The target is a GntR family transcriptional regulator from Paenibacillus aquistagni.

Target sequence: MFVPIQVDENSTEPMYAQIENQLRALILSGRVETGTLLPSIREFASQLQCSIITVRRVYQDLENEGLLRTKQGTGTFVAEVEQGEKDQYREKAVEDALRIAVQAALQMKLRKQEFKELVDRVIQENWSDEGGGER

Starting nanobody, numbered sequentially along the chain: QVQLQESGGGLVQPGGSLRLSCIASGRTSRIQLMGWFRQVPGKERTFVSGIDLDIGFPYYVNSVKGRFTISRDRAKNTVYLQMNSLKPEDTAVYYCAAQEPGSSDVYWGQGTQVTVSS

Modelled complex:
Amino acid sequence: MFVPIQVDENSTEPMYAQIENQLRALILSGRVETGTLLPSIREFASQLQCSIITVRRVYQDLENEGLLRTKQGTGTFVAEVEQGEKDQYREKAVEDALRIAVQAALQMKLRKQEFKELVDRVIQENWSDEGGGER
Amino acid sequence: QVQLQESGGGLVQPGGSLRLSCIASGRTSRIQLMGWFRQVPGKERTFVSGIDLDIGFPYYVNSVKGRFTISRDRAKNTVYLQMNSLKPEDTAVYYCAAQEPGSSDVYWGQGTQVTVSS
């Protein structure tokens, strides 16, 4: 199985946390569906070029959170998650990214209206380039 | 059900560039992830880069970050891998891969040879 996770060795965030946060996001956003069989610990460690210990911690933490479930003799699967939890996660994830952008704008002394105009420009540049699609 | 066709491999000198393409055909409406793996003879196939076709977010193995750029054309179900600053250790057969959401199965192309040699 092919899991779209990006690890940054230069980040101040520990590697297990980077992997864990991205996998949690994939599960809660529905990009990795309920019941999906995840790679074995060894296979996933090979894909990410990290230690088996790192992947084992990720799987344990997410299982303790109720996002993964291990079936003896078969492997680790994505557990069923309530829709309300998925919806709440999606909103908070976008909000947290916006808070970071606002802090960067404040550090650079942008006025509120300048920031709003920048946001509008970024939206137009990124959402209008989808092969004629709207969003 | 899904067929993948790679192109763009070849022989290049160190420091050179190549652009790989992969076109998906057949029942492609459920394909959301596409990417590239590479294999050196006698070793297992390893991840290189991937992209989500819908949102366009790229993923890279650390050894190629800054040198390789993946992109997609969602309307054509095509992904591209721009490979710059190529090194001899990038020599491998490059395989296109595609995956449906919720599936552990991966569709594979036939592979294209990339050789970096002086």

Every structure and every effect on binding described here comes from computation, not experiment.

## Variant 1: D54Y

What happens to binding in the D54Y variant? Prediction: it likely goes down.

The binder's D54, in CDR2, only grazes the target's R31, and with tyrosine there the complex cannot be modelled reliably. A negative charge near that arginine may be useful even with little direct contact.

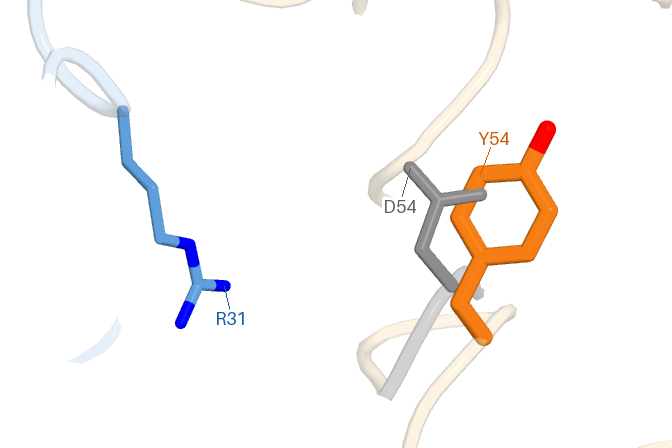
D54Y beside the target's R31, with the old side chain in gray, the new one in orange and target residues in blue. Only one of the repeated predictions is pictured each time, with dashes for its possible hydrogen bonds; the discussion ignores those that don't recur across predictions.

## Variant 2: P101Y

Would P101Y help or hurt the interaction with the target? Prediction: help.

In CDR3, P101 brushes the target's R31 and E33, while the tyrosine brushes only E33. Elsewhere, the binder's A97 and V106 gain contact with the target's F2, and the binder's F47 loses it. Removing the proline may let the loop settle differently around F2. P101Y is carried forward.

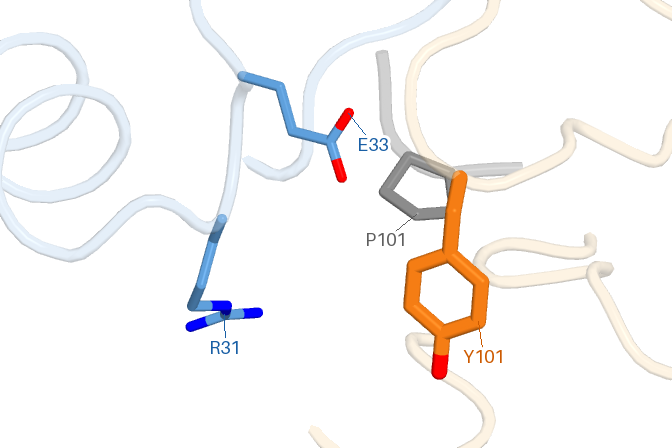
P101Y with the target's R31 and E33.

## Variant 3: D52E

In which direction does D52E push binding? Prediction: sharply downward.

D52 in CDR2 forms a salt bridge with the target's R31. Glutamate keeps the charge, yet the variant yields no trustworthy binding mode. Its extra carbon probably puts that charge in the wrong place.

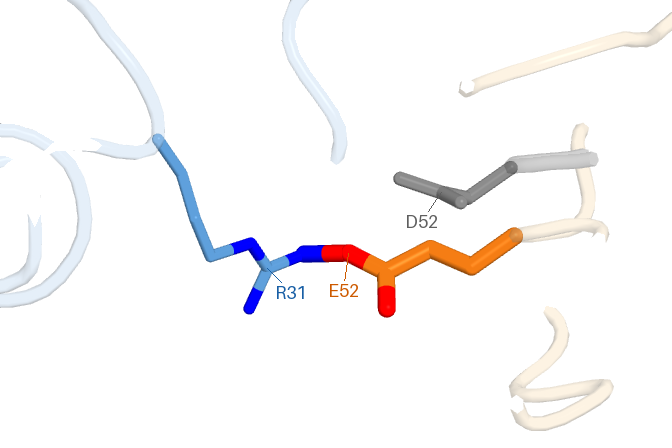
D52E with the target's R31.

## Variant 4: V106P

What happens to binding in the V106P variant? Prediction: it likely goes up.

Valine and proline at this CDR3 position both rest against the target's M1 and F2. The gains come elsewhere: the binder's F57 meets the target's P4, and the binder's S104 hydrogen-bonds to the backbone of the target's L37. Proline may stiffen the loop in a useful shape while staying nonpolar. V106P joins P101Y in the best design so far.

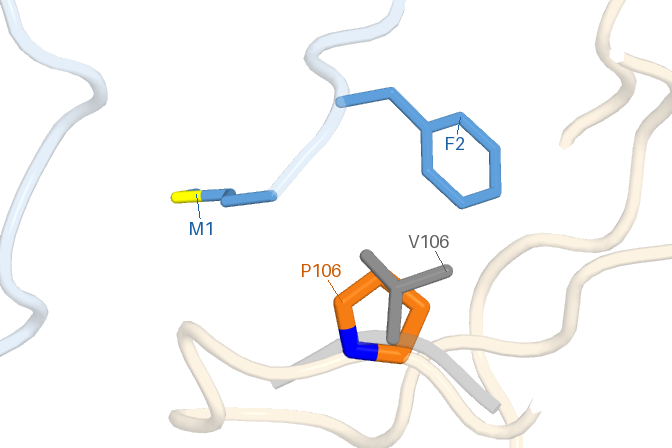
V106P with the target's M1 and F2.

## Variant 5: Q99M

Would Q99M help or hurt the interaction? Prediction: hurt, and badly.

Q99 in CDR3 lies against the target's M1 and F2 and hydrogen-bonds to the F2 backbone. With methionine, the binder's placement becomes uncertain. Methionine is similar in size but lacks the amide, which suggests that the hydrogen bond matters.

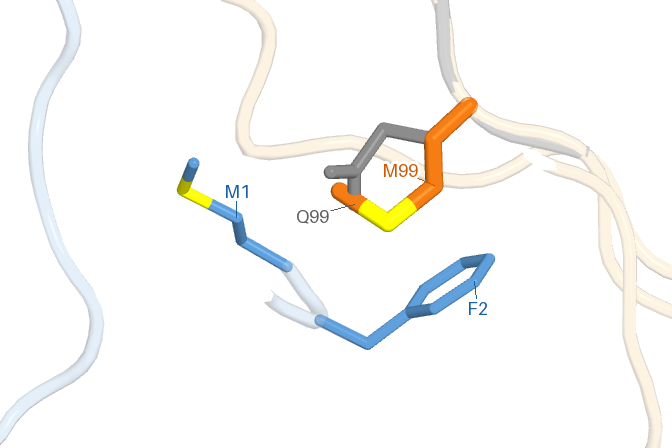
Q99M, laid onto the earlier design's pose, with the target's M1 and F2.

## Variant 6: L33F

In which direction does L33F push binding? Prediction: far downward.

Phenylalanine keeps this CDR1 leucine's contacts with the target's F2 and P4, but other parts of the binder suffer. F57 loses the target's P4, Y59 loses Q6, and S104 loses its backbone-to-backbone hydrogen bond with M1. The larger ring may nudge the start of the target's chain out of position.

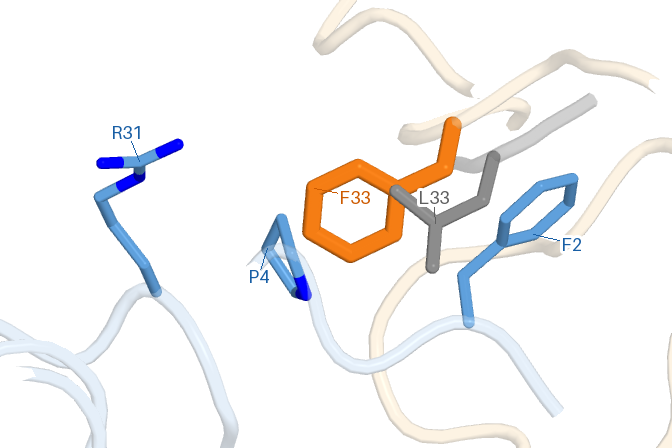
L33F with the target's F2, P4 and R31.

## Variant 7: Y59Q

What happens to binding in the Y59Q variant? Prediction: it likely drops steeply.

Y59 in CDR2 lies along five consecutive target residues: F2, V3, P4, I5 and Q6. Glutamine gives no dependable model of the complex, plausibly because it cannot offer this stretch a broad, flat ring.

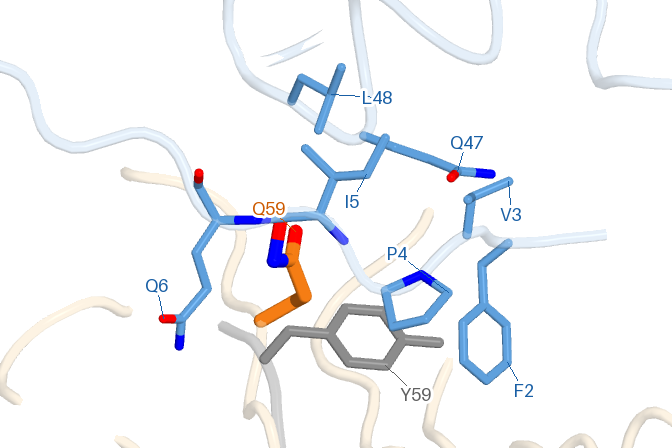
Y59Q with the target's F2 through Q6, Q47 and L48.

## Variant 8: Y101E

Would Y101E help or hurt the interaction? Prediction: hurt, by a wide margin.

In the best design so far, Y101 is now modelled with a hydrogen bond to the target's R31. Glutamate loses it and merely skims the target's E33, where like charges may repel. The binder's Q32 also loses a hydrogen bond to the R31 backbone, while its F57 and Y59 lose contact with the target's P4 and F2, respectively.

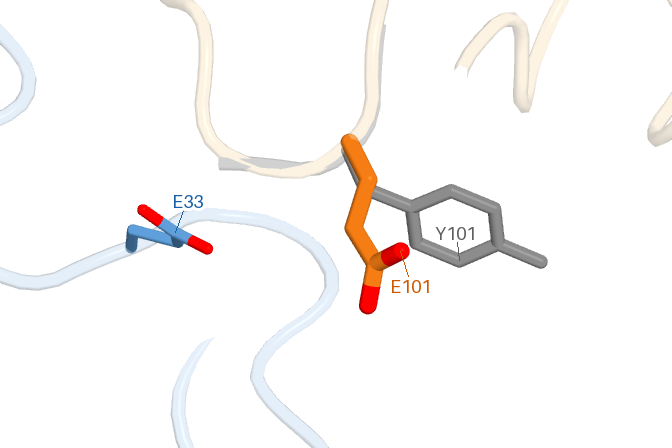
Y101E beside the target's E33, with the old binder laid onto the new pose.

## Variant 9: P58A

In which direction does P58A push binding? Prediction: upward.

Proline and alanine at this CDR2 position each make only glancing contact with the target's Q6, so the contacts do not explain the gain. One possibility is that a freer backbone helps the neighboring F57 and Y59 settle. P58A is kept alongside P101Y + V106P.

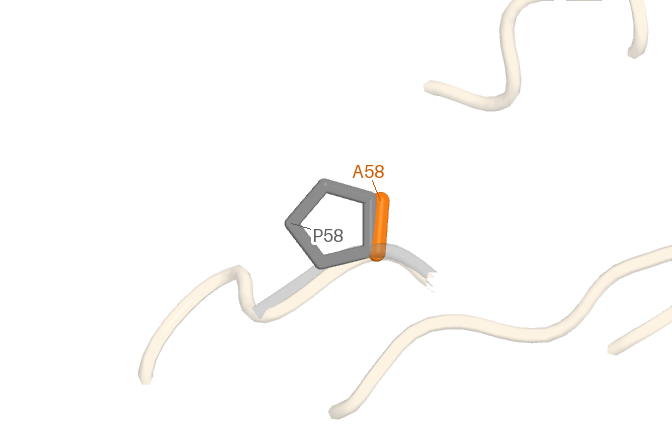
P58A, with no target residue close enough to be drawn.

## Variant 10: Q99V

What happens to binding in the Q99V variant? Prediction: it likely falls a long way.

Glutamine's contacts with the target's M1 and F2 give way to an unreliable model. Short, branched valine and long, flexible methionine share one limitation: neither side chain can replace the hydrogen bond to the F2 backbone.

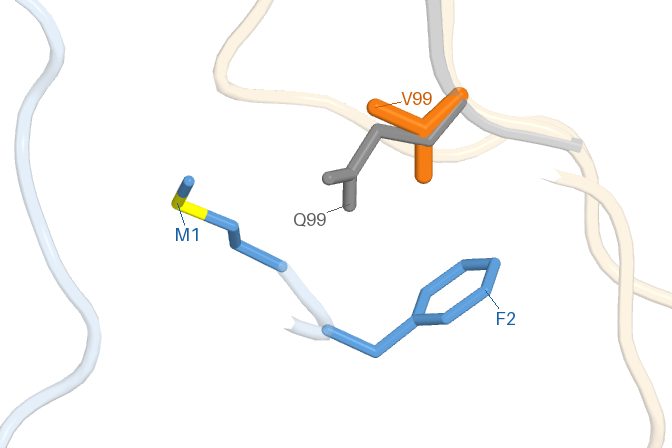
Q99V, laid onto the earlier design's pose, with the target's M1 and F2.

## Variant 11: Y59R

Would Y59R help or hurt the interaction? Prediction: hurt, severely.

Arginine is large, but it leaves the binder without a convincing position on the target. The stretch that tyrosine covers, the target's F2 through Q6, is mostly nonpolar and probably suits an aromatic ring better than a flexible, charged chain.

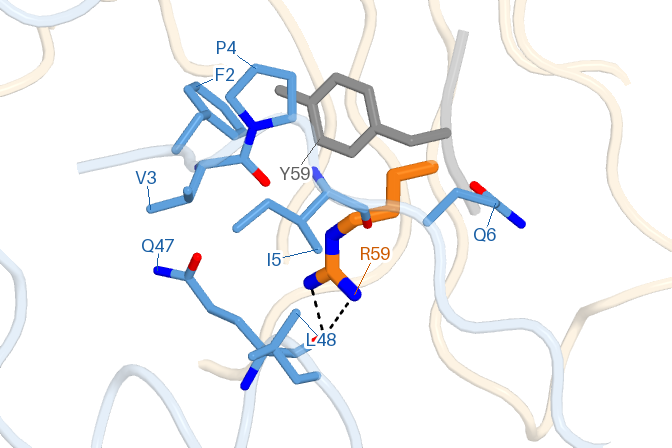
Y59R with the target's F2 through Q6, Q47 and L48.

## Variant 12: S104E

In which direction does S104E push binding? Prediction: strongly downward.

S104 in CDR3 hydrogen-bonds to the backbones of the target's M1 and L37. Glutamate keeps the backbone-to-backbone bond with M1 but only leans on L37, and the binder's P106 loses contact with M1. A longer side chain seems a poor substitute for serine's closely held hydroxyl.

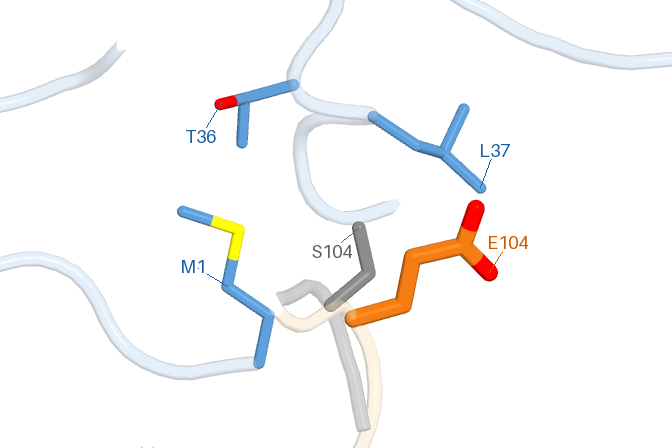
S104E with the target's M1, T36 and L37.

## Variant 13: Y59S

What happens to binding in the Y59S variant? Prediction: it likely declines sharply.

Serine retains a hydroxyl but has little surface to lay along the target's F2 through Q6, and no credible complex emerges. As with glutamine and arginine, the missing ring is the likely cause.

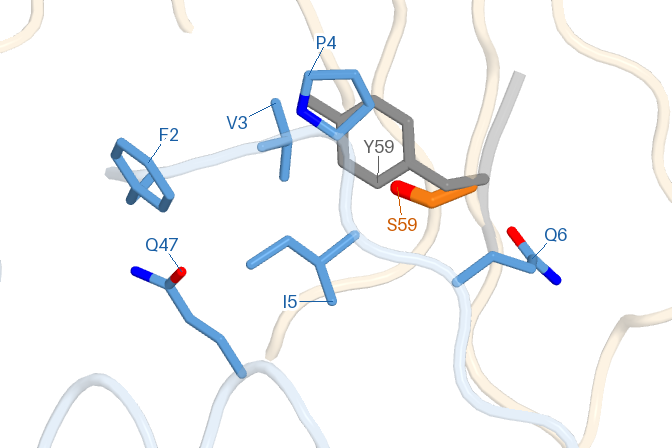
Y59S with the target's F2 through Q6 and Q47.

## Variant 14: S104L

Would S104L help or hurt the interaction? Prediction: hurt, a great deal.

Serine bridges the target's M1 and L37, whereas leucine leaves the binding mode unresolved. Both an acidic and a nonpolar replacement fare poorly, suggesting that this spot needs a small side chain able to hydrogen-bond to the L37 backbone.

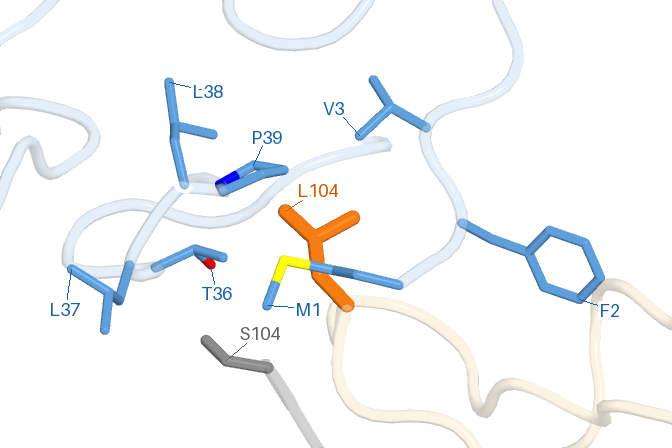
S104L with the target's M1 through V3 and T36 through P39.

## Variant 15: L33S

In which direction does L33S push binding? Prediction: downward.

Leucine touches the target's F2 and P4, but serine reaches only F2. The binder's Y59 also loses the target's I5, and its P106 loses M1. Taken with L33F, this suggests that leucine fits the space well, with serine underfilling it and phenylalanine crowding it.

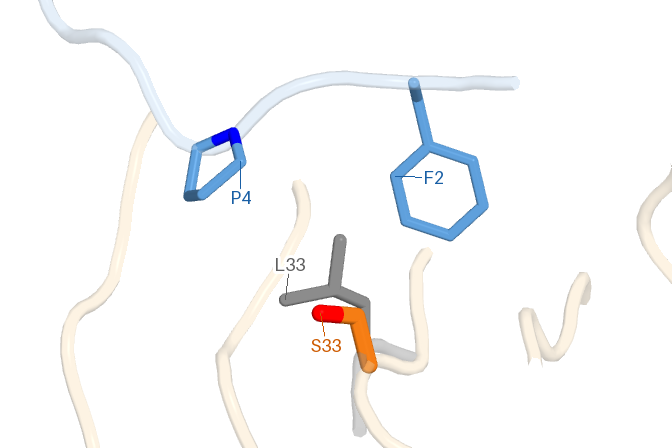
L33S with the target's F2 and P4.

## What this target wants

The best design overall is P58A + P101Y + V106P. Its predicted binding is far better than that of the starting nanobody, though the modelled interface carries only moderate confidence.

Final sequence: QVQLQESGGGLVQPGGSLRLSCIASGRTSRIQLMGWFRQVPGKERTFVSGIDLDIGFAYYVNSVKGRFTISRDRAKNTVYLQMNSLKPEDTAVYYCAAQEYGSSDPYWGQGTQVTVSS

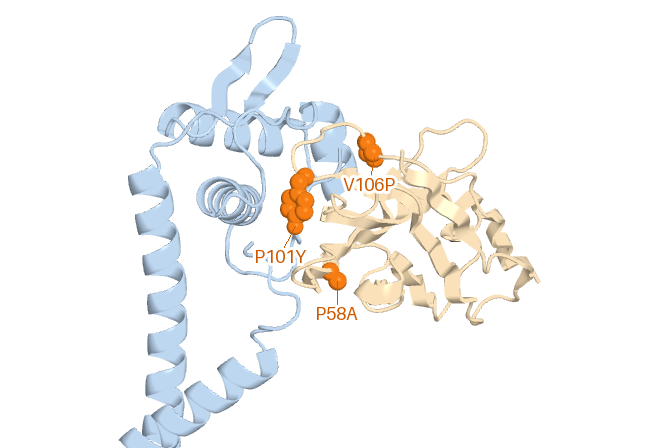
The whole final complex, with the target in pale blue, the binder in pale orange and the side chains that differ from the start as orange spheres.

The predictions favor a binder that cradles the target's first six residues. The target's F2 is the hub, surrounded by the binder's L33, F37, F47, A97, Y59, Q99 and P106. Here they favor a medium-sized nonpolar leucine at 33, tyrosine's ring at 59, and polar side chains that reach the target's backbone: glutamine at 99 for F2 and serine at 104 for L37.

Near the target's R31, the predictions prefer aspartate at binder positions 52 and 54, and tyrosine over proline or glutamate at 101. They also favor alanine at 58 and proline at 106, perhaps for their effects on loop shape. The changes they discourage are resizing L33, lengthening D52 or S104, and stripping away the ring of Y59, the amide of Q99 or the charge of D54.